Engineer: The binder covers a largely hydrophobic face of a β-sheet, along with its edge and nearby loops, on the aminoglycoside/hydroxyurea antibiotic resistance kinase from Rickettsia.

The target sequence, possibly one domain of the protein, is MFYQGIKITGYQNNKPIILKLSFAAQDLVNEAEALKAFSGFGAVAILAQKDNALLLERAVSSISLKEYSSDNKIAIACKVMSVLHKASVPKIHHFPNIKDQLKALDKEWDLPKTYLQKARKLRDELLQNSEPQILLHGDLHHENILQNDKQWVVIDPKRVIGYPINEVCAFIMV

The starting design, a 63-residue minibinder, is MTAVEEFQLSFLEYVAIALEWFGDDGEFKMELEYVDDDGTTYTFTAVYENGKLELSVEKEKKQ

Folding the sequences together gives this model.
């Protein structure tokens, strides 16, 4: 039996909160580092952290962008991205870089050769990008953008260093 | 001990941790699902409200 992590919702001092627990404490440490890096830029706030536990403020109503019934989902996502991407990359970090992740295309894959060749070419073109790299959420899809009162907040950042275009791909492909 | 009993112990351990973190004046609800090898679903629920903890388990067999 394996439990990688659970979320417990509730209230503390009349504030809506969520408690995350994990047997793999490093996962929560990584999430906390990402949330701290995005502090004040549209990510949920950390209230406390200890060992295998992470206490967060909880978005209310918590309706995700996937469940939202309005035509303006793209505009919401663009606004969320614009705020998130103002966050500074921490001076000392061990966040994955998109450049290193794209090196996986150099491995032998059981994929059509022409498809893999196109992907490698697109990667090489992306890596010629001279723009400064920024901190990305790294997994910004519809389920990770939650309604909080009249605003939107993000959860579960993966903390990836890369380019703005890399963030858009996760949202479009969902 | 069976796999479902091991899961139940883990669930109770999480409940104990939640009680510590939310405190006496807190409220929480936790629901965990375990599906065993024959497809039977066990749903474990903990509700802590007004200083009272209620625990339940619901079993639903796959047809």
């Amino acid at each position: 039996m394996f439990y990688q992590g659970i979320k417990i919702t509730g209230y503390q001092n009349n504030k809506p909160i969520i408690l995350k627990l994990s047997f793999a404490a490093q996962d929560l440490v990584n999430e906390a580092e990402a949330l701290k890096a995005f502090s004040g830029f549209g990510a949920v706030a950390i209230l406390a952290q200890k060992d295998n536990a992470l206490l967060l403020e909880r978005a209310v109503s918590s309706i995700s962008l996937k469940e939202y019934s309005s035509d303006n989902k793209i505009a919401i996502a663009c606004k969320v991205m614009s705020v998130l991407h103002k966050a500074s990359v921490p001076k000392i970090h061990h966040f994955p870089n998109i450049k290193d992740q794209l090196k996986a295309l150099d491995k032998e894959w059981d994929l059509p050769k022409t498809y893999l060749q196109k992907a490698r070419k697109l990667r090489d073109e992306l890596l010629q990008n001279s723009e400064p790299q920024i901190l990305l959420h790294g997994d910004l899809h519809h389920e990770n953008i939650l309604q909080n009162d009249k605003q939107w907040v993000v959860i579960d950042p993966k903390r990836v260093i890369g380019y703005p275009i890399n963030e858009v791909c996760a949202f479009i492909m969902v | 001990m069976t796999a479902v009993e091991e899961f139940q112990l883990s669930f109770l351990e999480y409940v104990a941790i939640a009680l510590e973190w939310f405190g006496d004046d807190g409220e929480f609800k936790m629901e965990l699902e375990y599906v065993d090898d024959d497809g039977t679903t066990y749903t474990f629920t903990a509700v802590y409200e007004n200083g009272k903890l209620e625990l339940s388990v619901e079993k639903e067999k796959k047809q």

How do they fit together?

Analyst: Every structure and binding change here is a model's prediction, not an observation. The binder's first helix lies across the sheet, presenting Tyr14, Ile17, Trp21 and Phe22. Its first strand runs along the target's edge strand, where binder Glu27 and Lys29 form backbone hydrogen bonds with target Tyr11 and Thr9.

Engineer: What happens with Glu27 to Pro, in that binder strand?

Analyst: It is predicted to impair binding. The backbone bond to target Tyr11 belongs to this position, and with proline the model cannot place the binder reliably. Proline lacks an amide hydrogen and restricts the backbone, which probably disrupts the strand pairing.

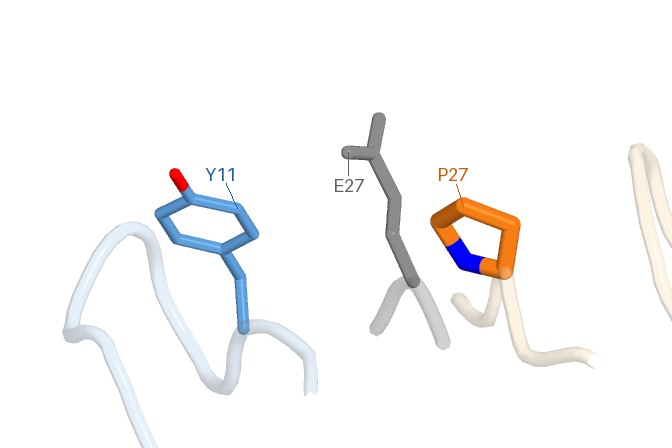
Glu27 to Pro beside target Tyr11, with the old side chain in gray, the new one in orange and target residues in blue. Each close-up shows one of several predicted models, with close polar atoms joined by dashes; the description keeps to bonds found in a majority of the models.

Engineer: And Ala18 to Trp, in the helix?

Analyst: Predicted affinity is far lower. The alanine rests against target Ile8, while the tryptophan variant has no dependable binding arrangement. The likely cause is too little room between helix and sheet for a large ring.

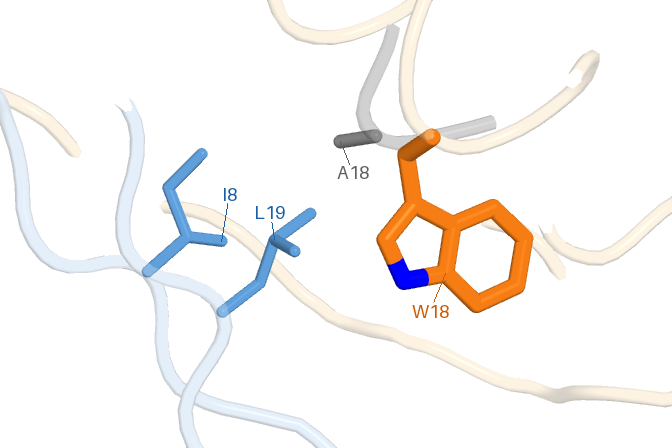
Ala18 to Trp, with target Ile8 and Leu19.

Engineer: What about Leu32 to Asn, Tyr34 to Phe and Thr40 to Asn together?

Analyst: They are predicted to be harmless, with no real gain. Asn32 meets target Ile6 as the leucine does, and the other two positions have no consistent target contact before or after. Position 32 apparently accepts a polar side chain. The starting design remains the baseline.

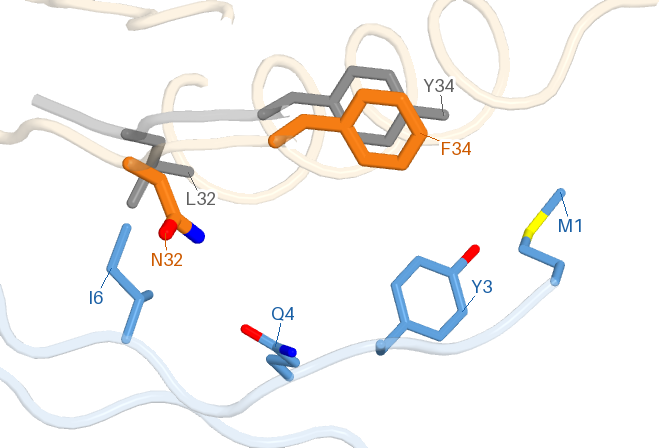
Leu32 to Asn and Tyr34 to Phe, with target Met1, Tyr3, Gln4 and Ile6.

Engineer: Suppose we combine Phe22 to Asn, Glu27 to Met and Leu32 to Trp.

Analyst: The calculation strongly disfavors that variant, and its placement is uncertain. Binder Phe22 normally covers target Ile8, Thr9, Gly10, Ile17 and Leu19, a mostly nonpolar patch that a small amide would fill poorly. That is a plausible cause, but the changes beside target Tyr11 and Ile6 could also contribute.

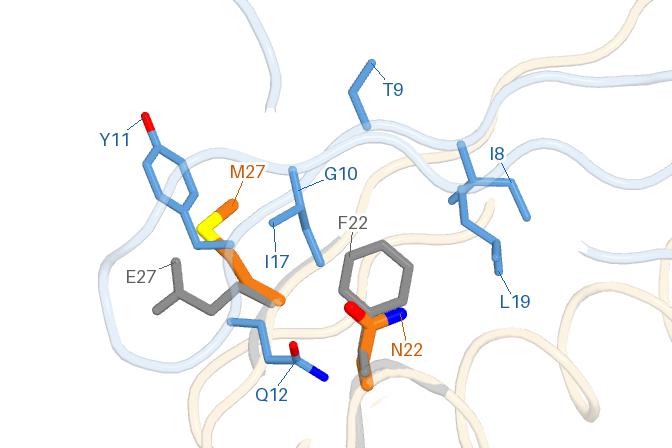
Phe22 to Asn and Glu27 to Met, laid onto the earlier design's pose, near target Ile8, Gly10, Tyr11, Ile17 and Leu19.

Engineer: How do Ala16 to Asp, Leu32 to Gln and Lys62 to Pro fare?

Analyst: They are predicted to improve binding, and all three enter the new baseline. Gln32 keeps the contact with target Ile6, while positions 16 and 62, in the helix and the tail, still make no lasting contact. Binder Phe22 loses touch with target Thr9. These contacts don't explain the gain, and no single change can take the credit.

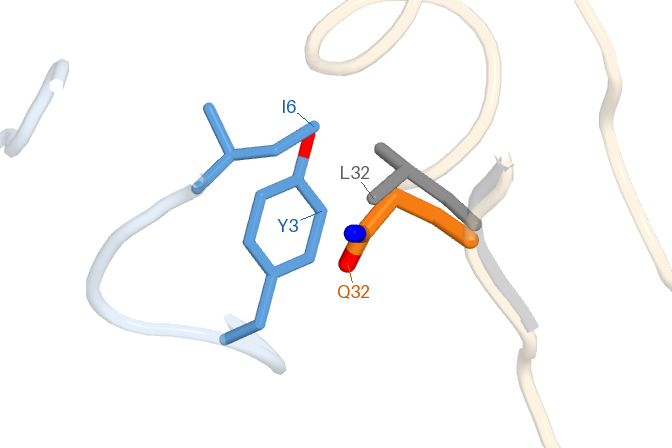
Leu32 to Gln, with target Tyr3 and Ile6.

Engineer: From there, what do Tyr14 to Leu, Phe22 to Glu and Glu27 to Leu do?

Analyst: Predicted affinity drops sharply, and no trustworthy complex emerges. In the baseline, Tyr14 lies against target Ile6, Leu21 and Phe23, Phe22 covers the patch around target Ile8 and Leu19, and Glu27 pairs with target Tyr11. Removing both rings and putting a charge on a greasy surface is probably costly, though the effects cannot be separated.

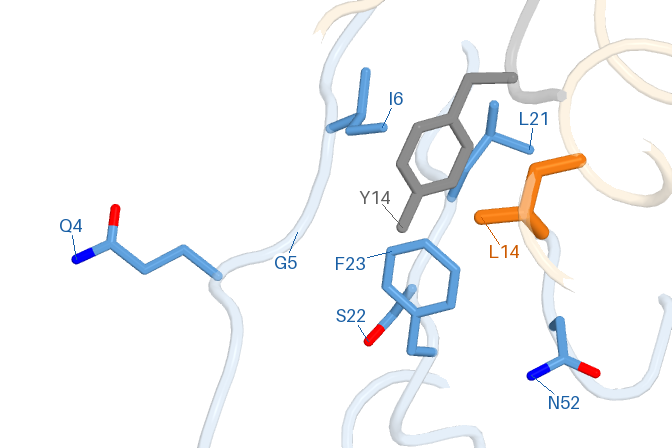
Tyr14 to Leu, with target residues including Ile6, Leu21 and Phe23.

Engineer: What about Tyr14 to His with Met30 to Ile?

Analyst: Predicted affinity is about the same, so the baseline stays. His14 retains target Ile6 and Leu21 but lets go of Phe23, and Ile30 meets target Ile8 as methionine does. Elsewhere, binder Phe7 loses target Phe2, and binder Phe22 trades target Tyr11 for Thr9. A smaller ring seems able to do much of the tyrosine's job, at least in this pairing.

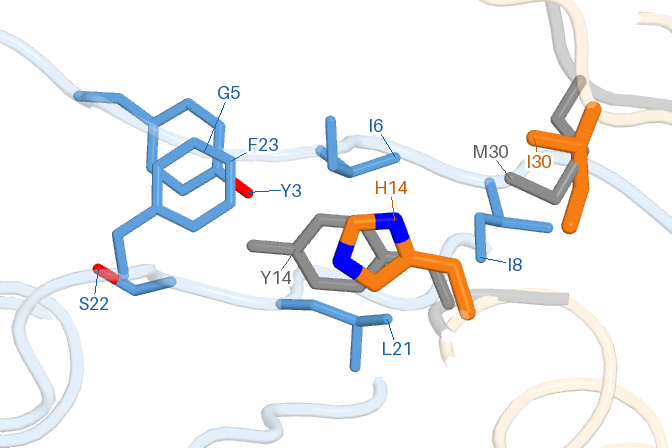
Tyr14 to His and Met30 to Ile, near target Ile6, Ile8, Leu21 and Phe23.

Engineer: And Glu13 to Arg, Phe22 to Gln and Phe28 to Ile?

Analyst: That set is predicted to be very harmful, leaving the binder without a convincing position. Baseline Glu13 only grazes target Phe23, whereas Phe22 and Phe28 both bear on target Ile8. Once more a polar replacement for Phe22 accompanies a large loss, which suggests the ring matters, but it is never changed alone.

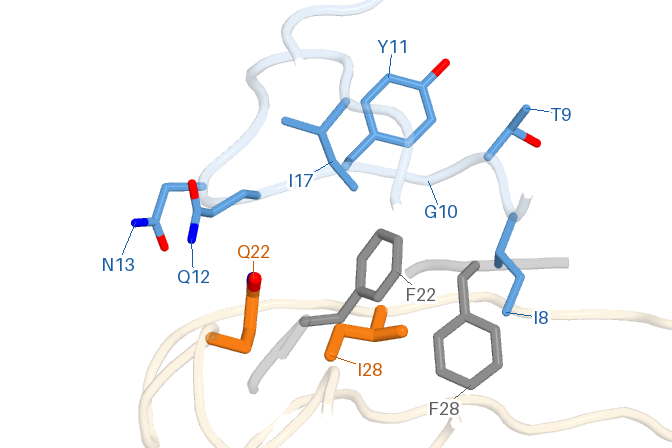
Phe22 to Gln and Phe28 to Ile, near target Ile8, Gly10, Tyr11 and Ile17.

Engineer: Does Gln32 to Asn matter by itself?

Analyst: The calculation is essentially indifferent. The shorter amide still touches target Ile6, and binder Phe11 picks up a contact with that residue too. Either amide length seems to serve, and the baseline keeps glutamine.

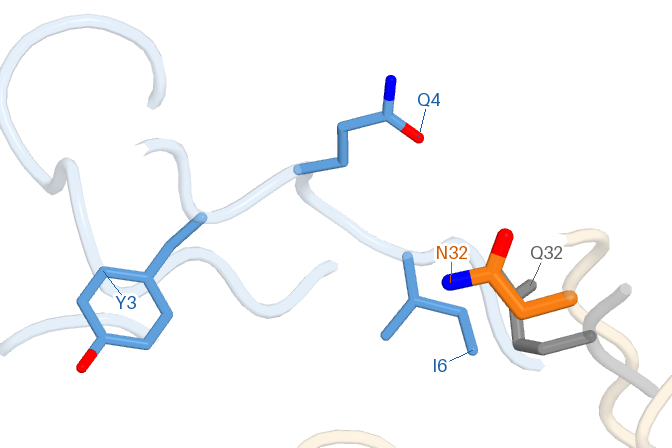
Gln32 to Asn, with target Tyr3, Gln4 and Ile6.

Engineer: What comes of Ala3 to Val, Ala18 to His and Lys29 to Met?

Analyst: The variant is disfavored by the calculation. Val3 gains target Phe2. Ala18 only brushes target Ile8 and Leu19, but His18 hydrogen-bonds to target Gln12 and presses on Leu19 and Leu55. The binder shifts, with the backbone bond at position 29 moving from target Thr9 to Tyr11. Binder Phe11 and Tyr14 reach target Ile8, but Trp21 loses target Leu19 and Ala48, and its backbone bond to Gln12 gives way to one from Phe22. Bulk at 18 may be displacing the helix, although this is not isolated. New contacts need not repay the ones they disturb.

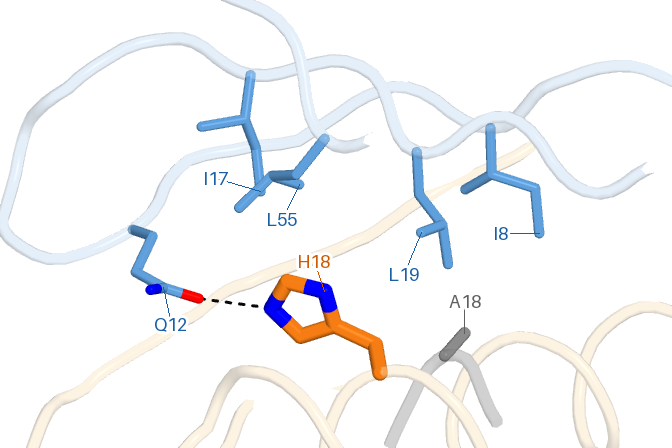
Ala18 to His, with target Ile8, Gln12, Ile17, Leu19 and Leu55.

Engineer: How about Phe11 to Ile and Glu13 to Tyr?

Analyst: Predicted binding hardly moves. Ile11 just reaches target Ile6, where Phe11 has no consistent contact in this baseline, and Tyr13 leans on target Phe23 more fully than glutamate. The extra aromatic contact at the rim brings no evident benefit, and neither change is kept.

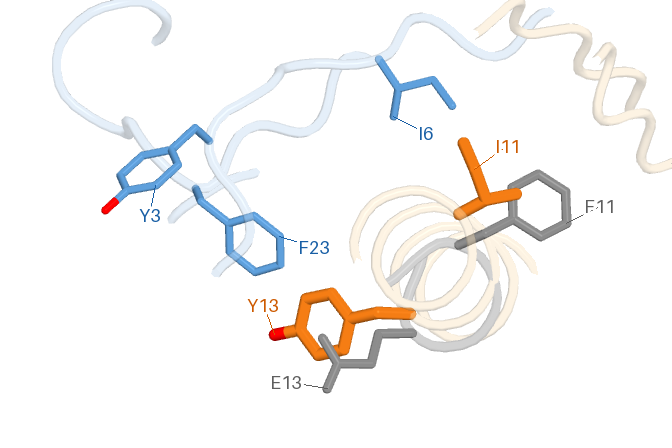
Glu13 to Tyr and Phe11 to Ile, with target Tyr3, Ile6 and Phe23.

Engineer: What do Ser10 to Gln and Asp16 to Glu give?

Analyst: Predicted affinity is higher, and both join the baseline. Ser10 only skims target Met1 and Phe23, while the longer Gln10 rests against target Phe2. Position 16 stays off the interface, but glutamate generally suits a helix better than aspartate. Added reach or a steadier helix could each account for the gain.

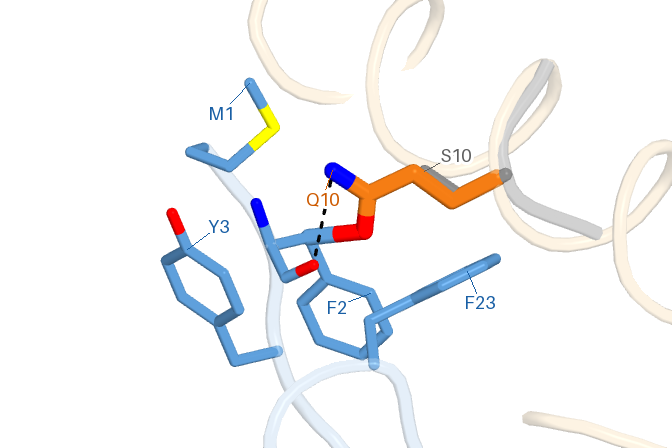
Ser10 to Gln, with target Met1, Phe2, Tyr3 and Phe23.

Engineer: And Met30 to Ala alone, back in the strand?

Analyst: It is predicted to be helpful and is carried forward. In the baseline, Met30 touches target Ile6 and Ile8, and alanine keeps only Ile8. However, binder Phe11 now contacts target Ile6, and binder Gln32 hydrogen-bonds to the backbone of target Gly5. The smaller side chain may let its neighbors settle closer. Isoleucine here, alongside His14, shows no such gain.

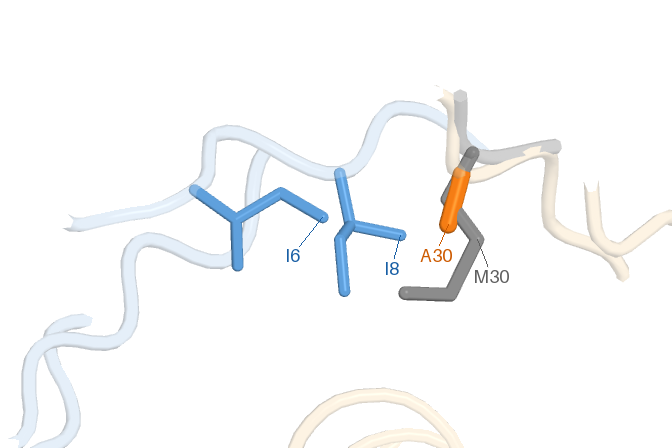
Met30 to Ala, with target Ile6 and Ile8.

Engineer: What does Ile17 to Gln do in the binder's helix?

Analyst: The change is predicted to be neutral. Isoleucine touches target Leu21 and Phe23, while glutamine keeps Leu21, gives up Phe23 and hydrogen-bonds to target Asn52. The polar bond may offset the lost nonpolar contact. Isoleucine stays in the baseline.

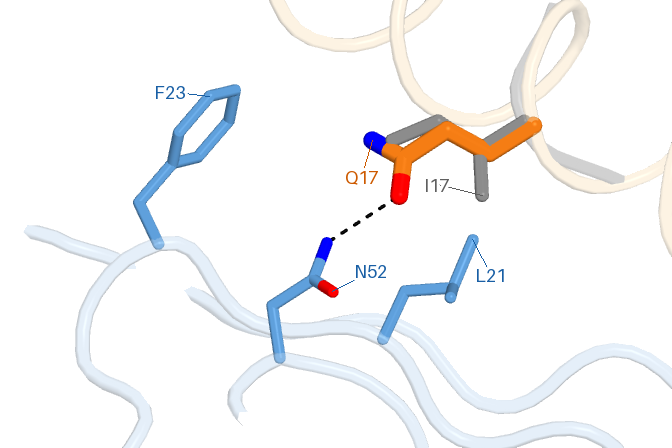
Ile17 to Gln, with target Leu21, Phe23 and Asn52.

Engineer: Take Glu13 to Asp, Trp21 to Asp and Phe28 to His.

Analyst: Together they are predicted to impair binding severely, and the model finds no reliable way to seat the binder. Baseline Trp21 spreads over target Leu19, Ala48, Lys50, Ala53 and Leu55, with a backbone bond to target Gln12. A short, charged aspartate is unlikely to replace that coverage. The changes at 13, by target Phe23, and 28, by target Ile8, may share the blame.

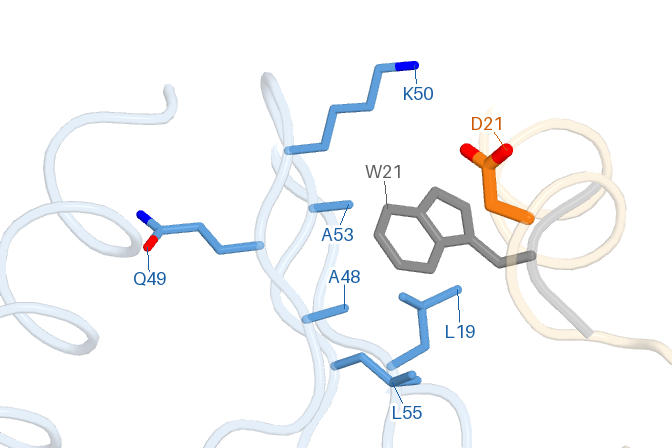
Trp21 to Asp, laid onto the earlier design's pose, near target Leu19, Ala48, Lys50, Ala53 and Leu55.

Engineer: What if Glu13 to Asp comes with Lys29 to Thr instead?

Analyst: That pair is predicted to be harmless, though it earns no place in the baseline. Asp13 still touches target Phe23, and Thr29 preserves the backbone bond to target Thr9, which needs no lysine side chain. This suggests that the previous loss comes mainly from position 21, position 28 or both.

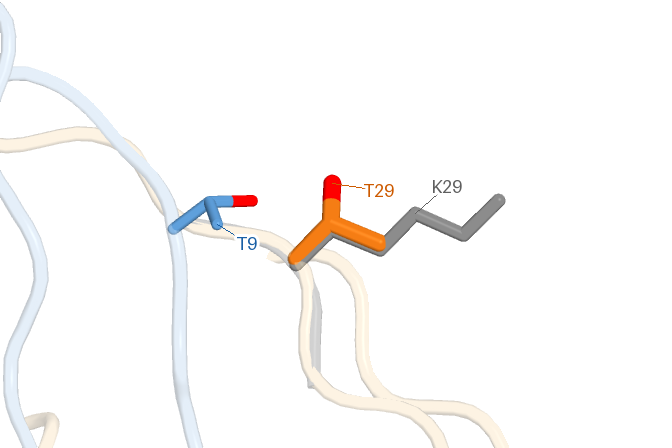
Lys29 to Thr, with target Thr9.

Engineer: And Phe11 to Val, Trp21 to Leu and Lys29 to Leu?

Analyst: Predicted affinity is much lower. Leu21 in the binder keeps the backbone bond to target Gln12 and the contact with Lys50, but loses target Leu19, Ala48, Ala53 and Leu55. Val11 loses target Ile6, while Leu29 still pairs with target Thr9. Binder Tyr14 also loses target Ser22 and a hydrogen bond to the backbone of target Gln4, and binder Phe22 swaps target Tyr11 for Thr9. A new salt bridge from binder Glu20 to target Lys50 does not compensate. The missing tryptophan is the likeliest cause, suggesting that this site needs breadth as well as hydrophobicity.

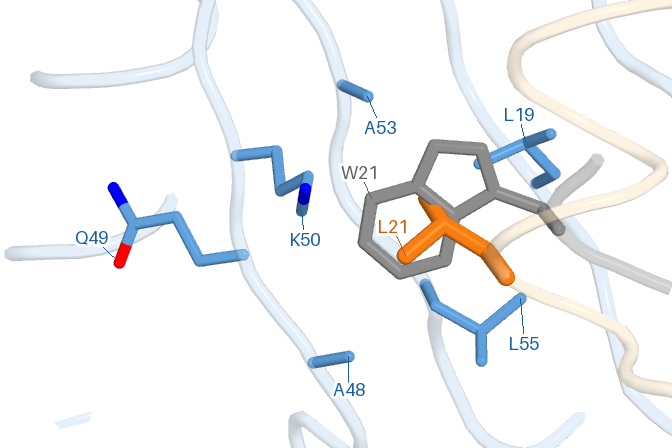
Trp21 to Leu, near target Leu19, Ala48, Lys50, Ala53 and Leu55.

Engineer: How does the combination of Ala3 to Pro, Glu13 to Asp and Ile17 to Gln come out?

Analyst: The calculation shows no clear preference, so the baseline holds. Pro3 adds a contact with target Phe2, Asp13 keeps target Phe23, and Gln17 again exchanges Phe23 for a bond to target Asn52 while retaining Leu21. Proline is often tolerated at the start of a helix, where its missing amide hydrogen costs little.

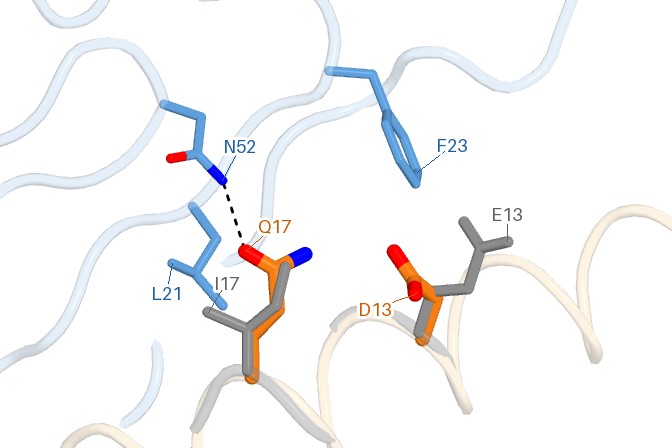
Ile17 to Gln and Glu13 to Asp, with target Leu21, Phe23 and Asn52.

Engineer: What about Ala18 to Ser?

Analyst: Predicted affinity is roughly unchanged, and alanine stays. Both side chains make only light contact with target Ile8, Leu19 and Leu21. Set beside the tryptophan and histidine variants, this suggests that small size matters more here than polarity.

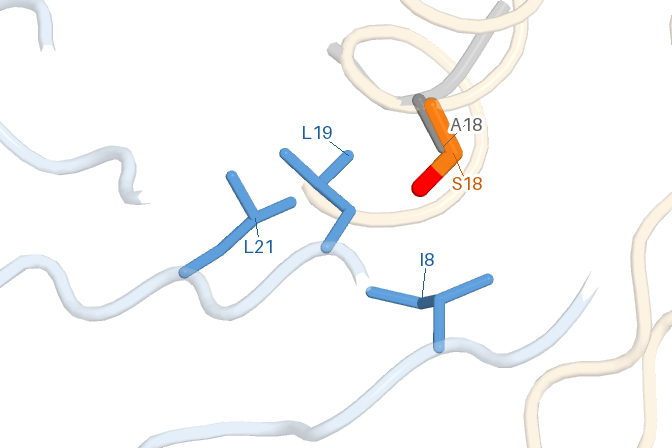
Ala18 to Ser, with target Ile8, Leu19 and Leu21.

Engineer: Which design is best overall?

Analyst: The baseline reached with Met30 to Ala. Relative to the start, it carries Ser10 to Gln, Ala16 to Glu, Met30 to Ala, Leu32 to Gln and Lys62 to Pro. Its predicted binding is far better, and its interface is modelled with confidence, although Gln10 is not among its steady contacts.

Its sequence is MTAVEEFQLQFLEYVEIALEWFGDDGEFKAEQEYVDDDGTTYTFTAVYENGKLELSVEKEKPQ

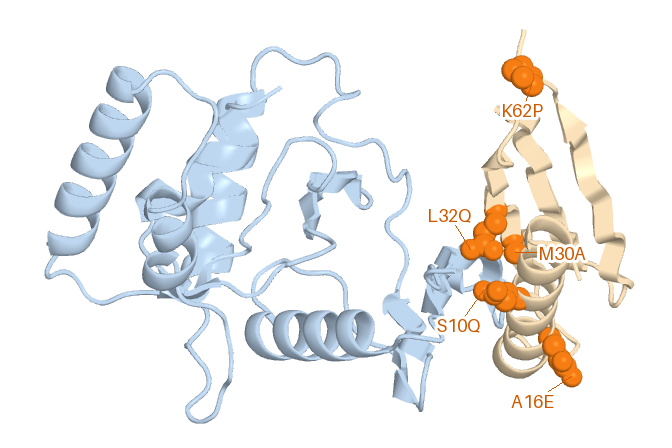
The whole final complex, with the target in pale blue, the binder in pale orange and side chains that differ from the start as orange spheres.

Engineer: So what does this target want from a binder?

Analyst: The predictions favor broad aromatic side chains on the helix: Trp21 over target Leu19, Ala48, Lys50, Ala53 and Leu55, and Phe22 over target Ile8, Gly10, Ile17 and Leu19. The evidence for both comes from combined changes. Binder Tyr14 covers target Ile6, Leu21 and Phe23, with histidine a possible substitute, and binder position 18 should stay small. Binder positions 13 and 17, at the rim, accept polar residues.

Along the binder's strand, the predictions favor backbone pairing from positions 27 and 29 to target Tyr11 and Thr9, with Phe28 retained and a small alanine at 30, both against target Ile8. An amide at 32 fits beside target Ile6. They argue against proline at 27, bulk at 18, and smaller or polar replacements for the rings at 21 and 22.